Side-chain substitutions in a minibinder directed at a cyanobacterial N-acetyltransferase

The target, an N-acetyltransferase from Cyanophyceae, has the sequence: MKNLTIRVVKTEPELAAMLYQRWLVLRKPLGMPRGTESDRYDGNALHVIAVNLDPAVSASQSLLQPVIGSARLRELSPGVGSIAYVAVLPGFQHQGIGSALIQHLIELAKEQSFSQLRVMARASVIRFYQRFGFVARAETVNYLGTPHRFMDLNLNG

The starting design, a 66-residue minibinder, has the sequence: GIKLIYLKEISEDPDYEIYVDSNNNIRIYDKETKKFVYSLPYSKIAKEVMKDYLKFVIKELKKEKK

Here is the predicted structure of the unmutated complex.
């Protein structure tokens, strides 16, 4: 098993690595260029990364960390958080990394006293979010050429 | 012992070499300092994505030295 750590981005090199892996996962497969992986909300958001720390190099002097997954939490409106840009590098998917990212975001949202979380999920991954208690809304939204649905999670019980 | 396999097709950078160790981890070797400075689990299934990501990593490692 890997030495997986889930935490908020702390440094500019980590943010750069996060954005690059976000592009590799979510934009490059659609033929979209660098830059399309970010938006105006990135500056005021919490960025959570999944990092695999190898003991052989974990004491190294490099500030660059091996980011293999990430997700974003931002305030959408008072008391409501938005999850976006959930991305795990190909080859590491389906190993619980996405679940760990979402669980960490839920804990952060509770710490921020949010009463609700929202995500816009591709139709193919609705079941993934349902496992955390997210409930899909009826309307379908076409985003980047695929159907999505908004899903909400009540954090107050 | 740890056994290292050099991944020539990924690294052609004069200052860094990329290896896969016996535990299937990528290791980047800095030829100037003679130290391994980065590690990432290797995925053969996503080889092209791994190549792209490692080239980015080498570029970022060079920025740290400036």
């Amino acid at each position: 098993m890997k030495n997986l750590t889930i935490r908020v981005v702390k440094t500019e090199p980590e943010l750069a690595a996060m954005l690059y892996q976000r592009w590799l996962v979510l934009r490059k497969p659609l033929g979209m260029p660098r830059g399309t992986e970010s938006d105006r909300y990135d500056g005021n958001a919490l960025h959570v990364i999944a990092v695999n720390l190898d003991p052989a190099v974990s004491a190294s002097q490099s500030l660059l960390q091996p980011v293999i997954g990430s997700a974003r939490l931002r305030e959408l409106s008072p008391g409501v958080g938005s999850i976006a840009y959930v991305a795990v590098l190909p080859g590491f998917q389906h190993q619980g990394i996405g679940s760990a990212l979402i669980q960490h975001l839920i804990e952060l949202a509770k710490e921020q006293s949010f009463s609700q979380l929202r995500v816009m999920a591709r139709a193919s991954v609705i079941r993934f979010y349902q496992r955390f208690g997210f409930v899909a809304r009826a309307e379908t939204v076409n985003y980047l050429g695929t159907p999505h649905r908004f899903m909400d999670l009540n954090l107050n019980g | 012992g740890i056994k290292l396999i050099y991944l020539k097709e990924i690294s052609e950078d004069p200052d860094y070499e990329i290896y896969v160790d016996s535990n299937n981890n990528i290791r980047i070797y800095d030829k100037e300092t003679k130290k391994f400075v980065y590690s990432l689990p290797y995925s053969k299934i996503a080889k092209e994505v791994m190549k792209d990501y490692l080239k980015f990593v080498i570029k970022e490692l060079k920025k740290e030295k400036k």

The site has a helical face bearing the target's P13, A16, A17, Y20, Q21, L24 and K28, a stretch from N52 to I68 that is mostly loop, and a second loop from L89 to F92. The binder lays its helix along the helical face and its fourth strand against the long stretch, while the loop joining them meets the shorter target loop. Every structure here is computed, and every verdict on binding is a prediction drawn from those structures, not a measurement. Each round alters the best design so far and is compared with it.

Round 1 makes Y16→F/Y53→F. The binder's Y16, in the second strand, has no steady target contact, whereas its helical Y53 rests against the target's Y20, L24 and L89 and hydrogen-bonds to the backbone of V67. The variant underperforms in silico by a wide margin, and no reliable pose emerges. Phenylalanine keeps the ring but lacks the hydroxyl, so loss of the backbone bond is a plausible cause, although Y16→F may contribute.

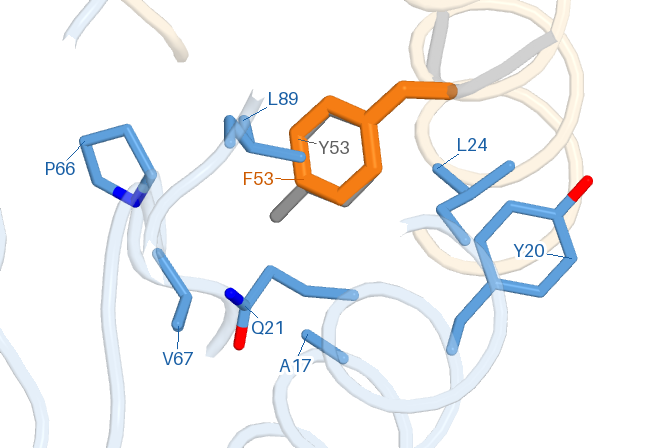
Y53→F beside the target's Y20, L24, V67 and L89, with the old side chain gray, the new one orange and target residues blue. Each close-up shows one of several predicted models, with close polar atoms joined by dashes; a bond that most other predictions lack is treated as absent in the text.

Round 2 introduces S39→D/E64→D. In the fourth strand, the binder's S39 hydrogen-bonds to the target's D54 and touches V57; near the helix end, its E64 bonds to the target's S62 and the backbone of L63 and L64. In silico the pair underperforms heavily and cannot be placed with confidence. Aspartate 39 would bring a negative charge up to the target's D54, and the shorter acid at 64 may not reach its partners.

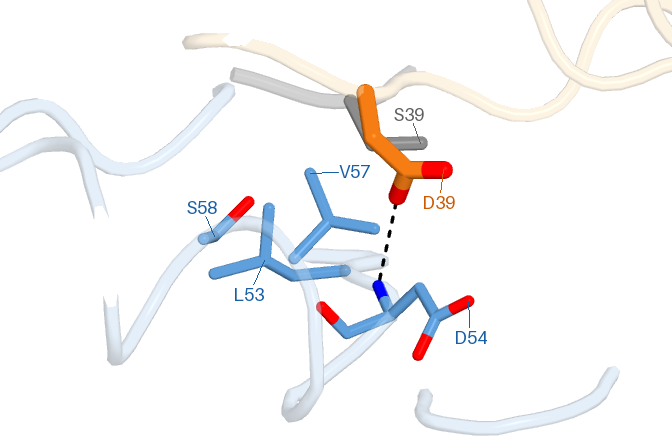
S39→D with the target's L53, D54 and V57.

Round 3 tests E9→D, in a binder loop without steady target contact. Performance in silico is essentially unchanged, and the starting design is retained. The aspartate also stays clear of the target, as might be expected when one acid replaces another outside the interface.

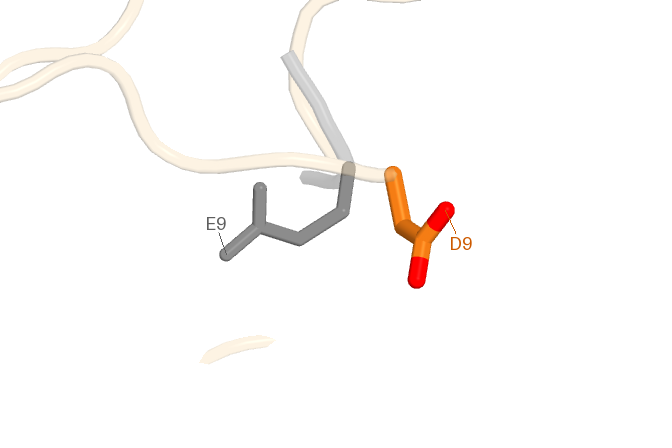
E9→D, with no target residue near enough to draw.

Round 4 combines V49→I/F56→Y on the binder's helix. V49 touches the target's P90, and F56 lies over its A16, A17 and Y20. This design underperforms in silico, and its placement is uncertain. Both side chains grow a little, so the fit may be tight, or a hydroxyl may be unwelcome over the alanines.

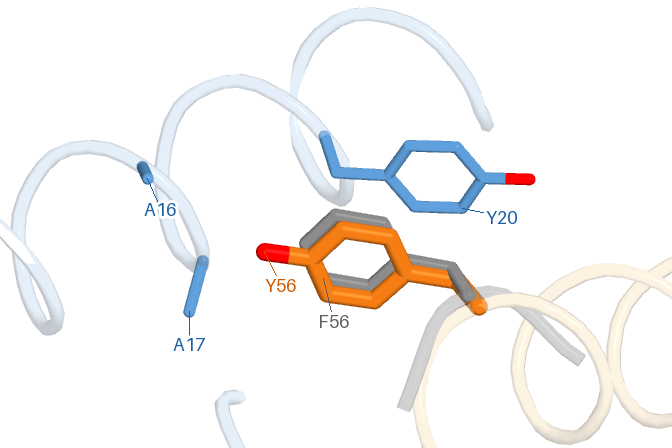
F56→Y with the target's A16, A17 and Y20.

In round 5 the substitutions are V49→L/D52→S. Beside the V49 contact with the target's P90, the binder's D52 hydrogen-bonds to the target's Y20, touches L24 and forms a salt bridge with K28. The result underperforms in silico, with no dependable pose. Serine cannot form a salt bridge, and leucine may fit the proline less well than valine, but the two effects are not separable.

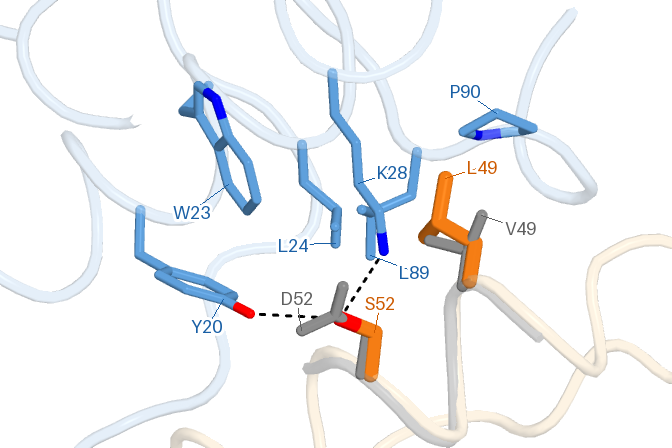
D52→S and V49→L with the target's Y20, L24, K28 and P90.

Round 6 applies Y53→W/F56→L to the two binder rings that flank the target's Y20, the first of which also bonds to the backbone of V67. The variant falls far behind in silico, and its binding mode is unresolved. Tryptophan is bulkier and places its hydrogen-bond donor differently, while leucine gives up a flat aromatic face; either could spoil the fit.

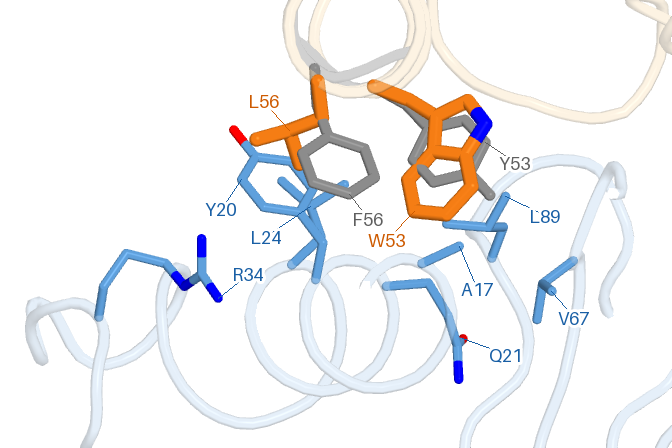
Y53→W and F56→L, laid onto the earlier design's pose, with the target's Y20, L24, V67 and L89.

Round 7 makes A46→L in the loop leading into the binder's helix, where the alanine touches the target's P90. It underperforms in silico and yields no trustworthy pose. Here the substitution stands alone, which suggests that there is little room for a larger side chain between the two loops.

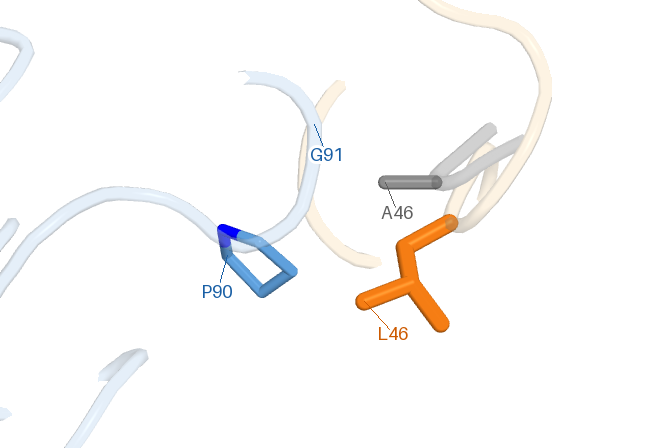
A46→L with the target's P90 and G91.

Round 8 pairs A46→T/E60→D, changing the binder's alanine at the target's P90 and a helical glutamate that leans on the target's L64. The pair underperforms sharply in silico, without a credible placement. A branched threonine could crowd the proline, while aspartate offers less aliphatic surface to the leucine and is less favorable in a helix.

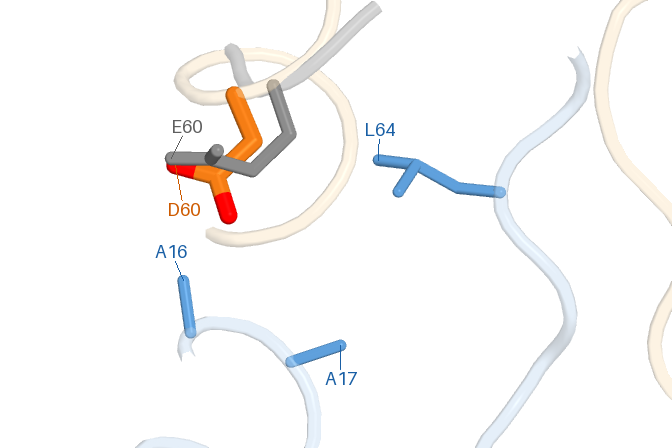
E60→D with the target's A16, A17 and L64.

Round 9 examines N25→A in the binder's third strand, where the asparagine only grazes the target's D54. The alanine variant underperforms in silico, and its position on the target is doubtful. So faint a contact hardly explains this; the amide may offer a useful polar partner to D54 or support the binder's own fold.

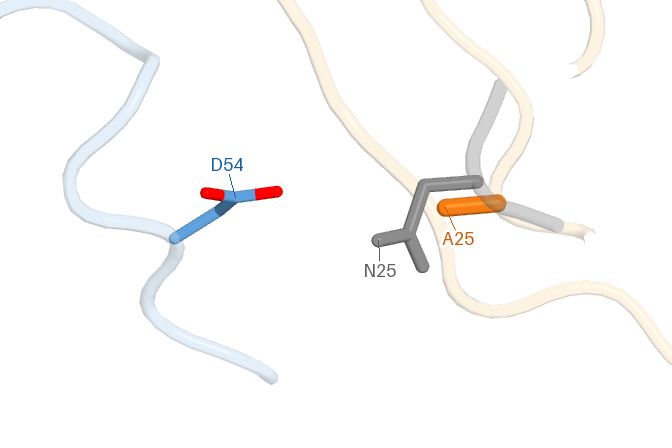
N25→A with the target's D54.

Round 10 brings S39→I/Y53→H, replacing the binder's hydrogen-bonding partners for the target's D54 and V67 backbone. A large drop in silico follows, with no convincing pose. Isoleucine has no polar group for the aspartate, and histidine is probably too short to bond as tyrosine does while covering the target's L24 and L89.

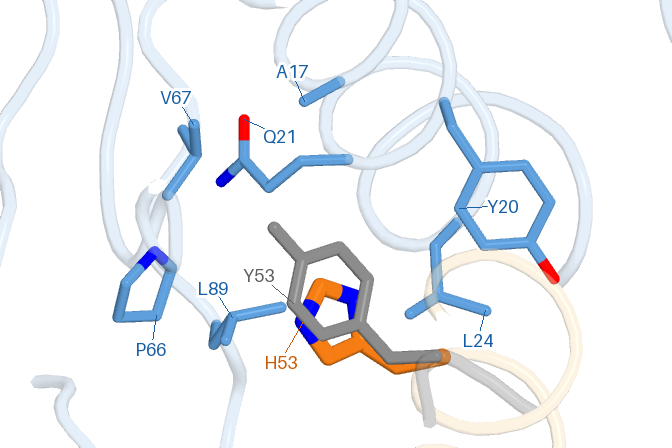
Y53→H with the target's Y20, L24, V67 and L89.

Round 11 makes I18→V in the binder's second strand, at a residue with no steady target contact. The variant outperforms the starting design in silico and becomes the best design so far. The valine has no steady contact either, so the interface does not explain the gain; a change in the binder's internal packing is one possibility.

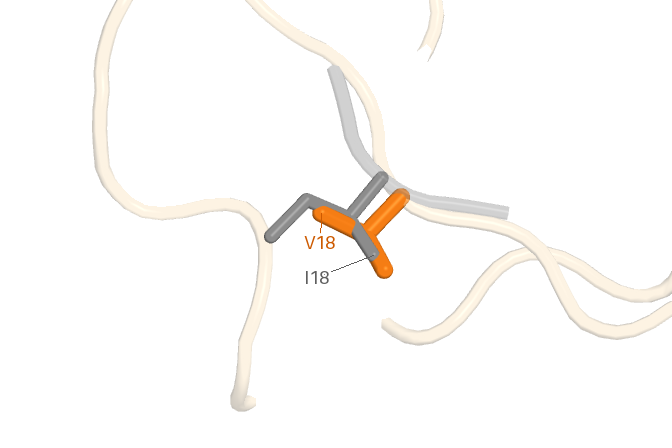
I18→V, with no target residue within drawing range.

Round 12 adds L40→K/E64→D. The binder's L40, in the fourth strand, sits against the target's P66 and I68, and its E64 here bonds to the backbone of the target's L64. In silico this combination underperforms severely and has no well-defined pose. Lysine would carry a charge onto a nonpolar patch, and aspartate 64 again may fall short of the backbone.

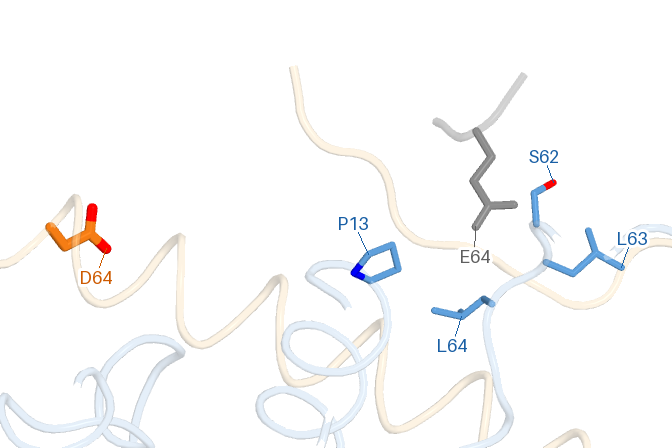
E64→D, laid onto the earlier design's pose, with the target's S62, L63 and L64.

Round 13 substitutes D52→F/F56→R. The binder's D52 engages the target's Y20, L24 and K28, and its F56 covers A16, A17 and Y20. The design underperforms greatly in silico, leaving the complex uncertain. The likely difficulty is reversed polarity: a hydrophobic ring faces the target's lysine and a charged group faces its alanines.

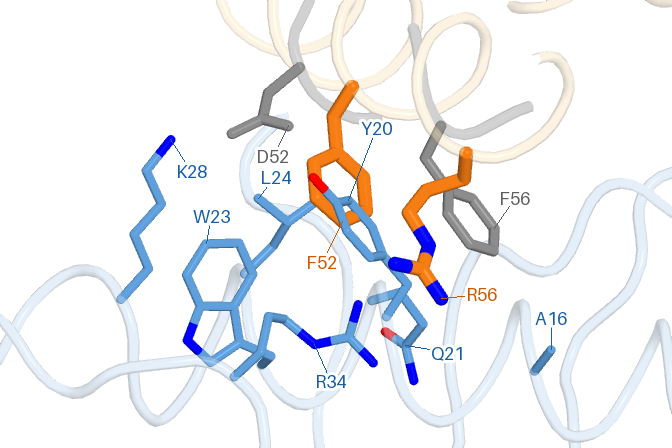
D52→F and F56→R, laid onto the earlier design's pose, with the target's A16, Y20, L24 and K28.

Round 14 introduces L40→M/I45→A. The binder's L40 touches the target's P66 and I68, while its loop residue I45 makes no steady contact. Together they outperform the best design so far in silico, and both are carried forward. Methionine keeps the P66 contact but not that with I68, and A45 remains off the interface. A flexible, unbranched nonpolar chain may settle more easily against the proline, though this round alone cannot assign the gain.

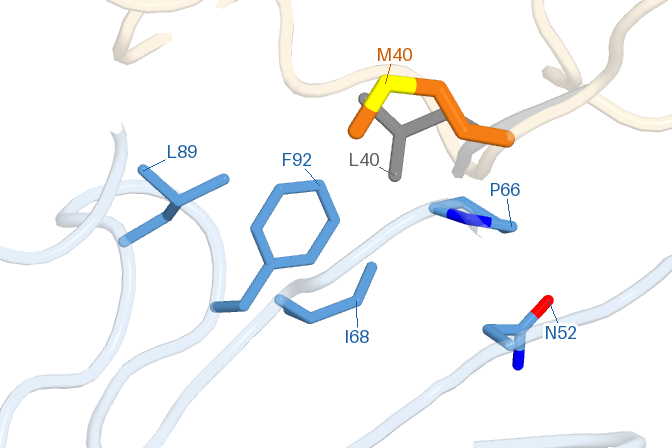
L40→M with the target's N52, P66, I68 and F92.

Round 15 makes M40→L, returning leucine to the binder position that touches the target's P66 while keeping A45. The reversion underperforms in silico, so methionine stays. Leucine regains the target's I68, the binder's Y38 bonds to the backbone of Q65, and its Y53 picks up L89. These added contacts do not account for the decline, but the comparison isolates a predicted preference for methionine, perhaps for its more adaptable shape.

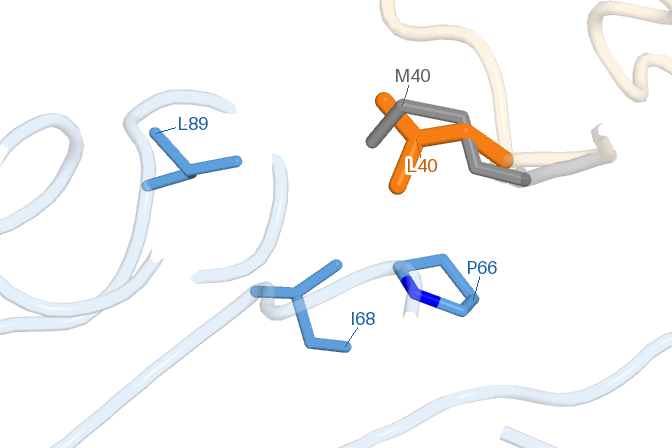
M40→L with the target's P66, I68 and L89.

Round 16 tries A46→V/E64→Y. The binder's A46 touches the target's P90, and its E64 bonds to the target's S62 and the backbone of L63 and L64. The variant underperforms in silico. Valine reaches the target's G91 as well as P90, and tyrosine trades the glutamate's bonds for contact with P13. Elsewhere the binder's R27 meets the target's V57, and its D21 no longer lies near the like-charged D54. Crowding at 46 would agree with the leucine and threonine results, although the tyrosine may share the blame.

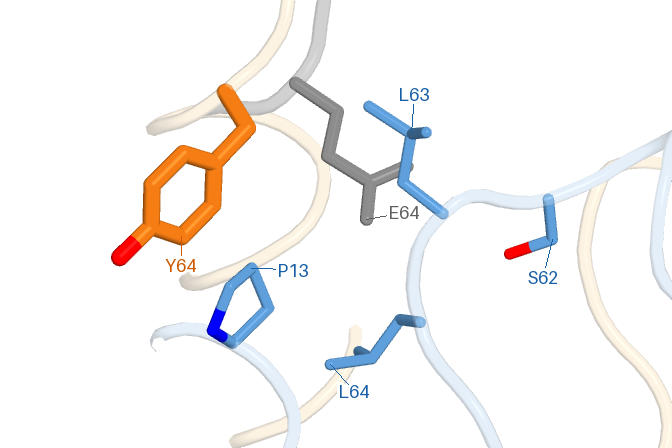
E64→Y with the target's P13, S62, L63 and L64.

Round 17 changes the binder's fourth strand with F36→Q/S39→F. F36 just brushes the target's V57, and S39 now has only faint contact with N52, D54, V57 and P66. In silico the pair underperforms. Glutamine skims the target's V57 and S60, and phenylalanine lies against D54 and V57. The binder's E64 stops resting on the target's S62, and its D21 is no longer close to D54. A nonpolar ring may be a poor neighbor for that aspartate, but the loss of F36 could also matter.

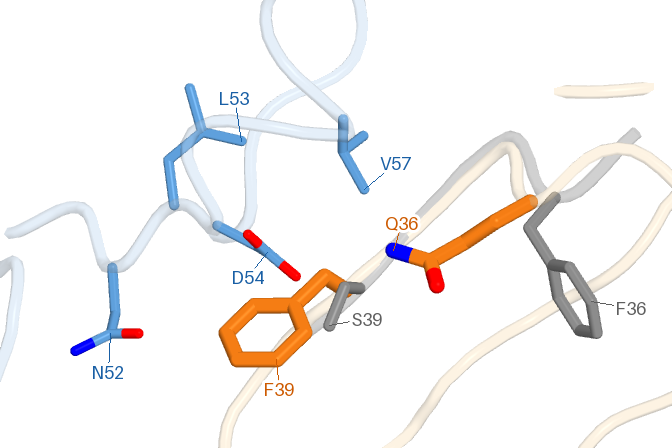
S39→F and F36→Q with the target's N52, D54 and V57.

Round 18 makes I58→V/E64→L in the binder's helix. I58 has no steady target contact, while E64 bonds to the target's S62 and the backbone of L63 and L64. This design outperforms the best so far in silico, and both substitutions are kept. V58 stays off the interface, and the new leucine nestles against the target's P13 and L63. The binder's R27 gains the target's V57, its E60 leaves the target's L64, and its D21 is clear of D54. A compact hydrophobic contact may suit this spot better than exposed hydrogen bonds, though a contribution from V58 cannot be excluded.

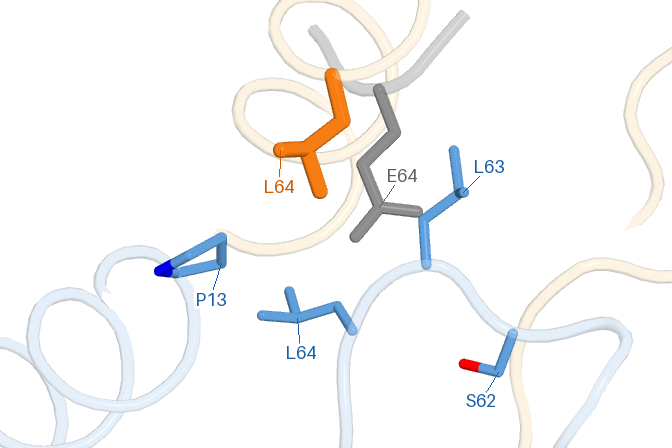
E64→L with the target's P13, S62, L63 and L64.

The best design overall carries I18→V/L40→M/I45→A/I58→V/E64→L. It far outperforms the starting design in silico, and its interface is predicted with confidence.

Its sequence is: GIKLIYLKEISEDPDYEVYVDSNNNIRIYDKETKKFVYSMPYSKAAKEVMKDYLKFVVKELKKLKK

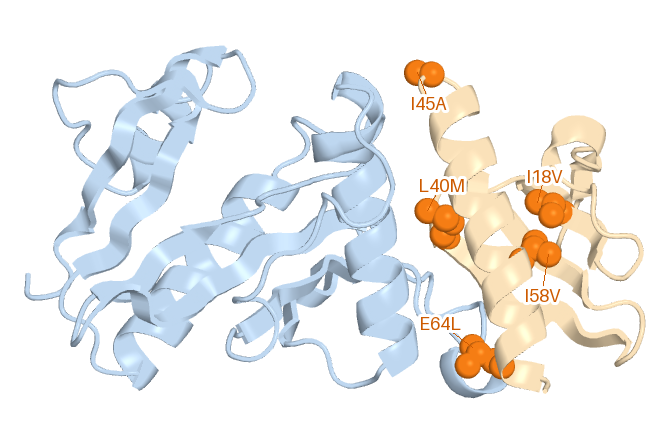
The final complex, with the target pale blue, the binder pale orange and the side chains that differ from the start as orange spheres.

On the target's helical face, the predictions favor an acid at binder position 52 for the target's Y20 and K28, a tyrosine at 53 that meets Q21, L24 and L89 and bonds to the backbone of V67, and a phenylalanine at 56 over A16, A17 and Y20. Every variant altering these positions fares worse, although each carries a second substitution. At binder position 64, leucine against the target's P13 and L63 belongs to the favored design, whereas aspartate and tyrosine appear only in poorer ones.

Along the binder's sheet, the predictions favor methionine at 40 against the target's P66, and small polar residues near its D54: N25, which bonds to it in the final model, and S39. The binder's Y38 covers the target's L64 and P66, and its P41, S43 and M50 gather around F92, though these are untested. Facing the target's P90, alanine at 46 and valine at 49 appear sufficient. The features to avoid, on this computed evidence, are added bulk against P90, an acid or a large hydrophobe beside D54, and charge on the nonpolar patches at P66 and A16/A17. Smaller side chains away from the interface also merit testing, since I18→V improves the prediction without any steady target contact.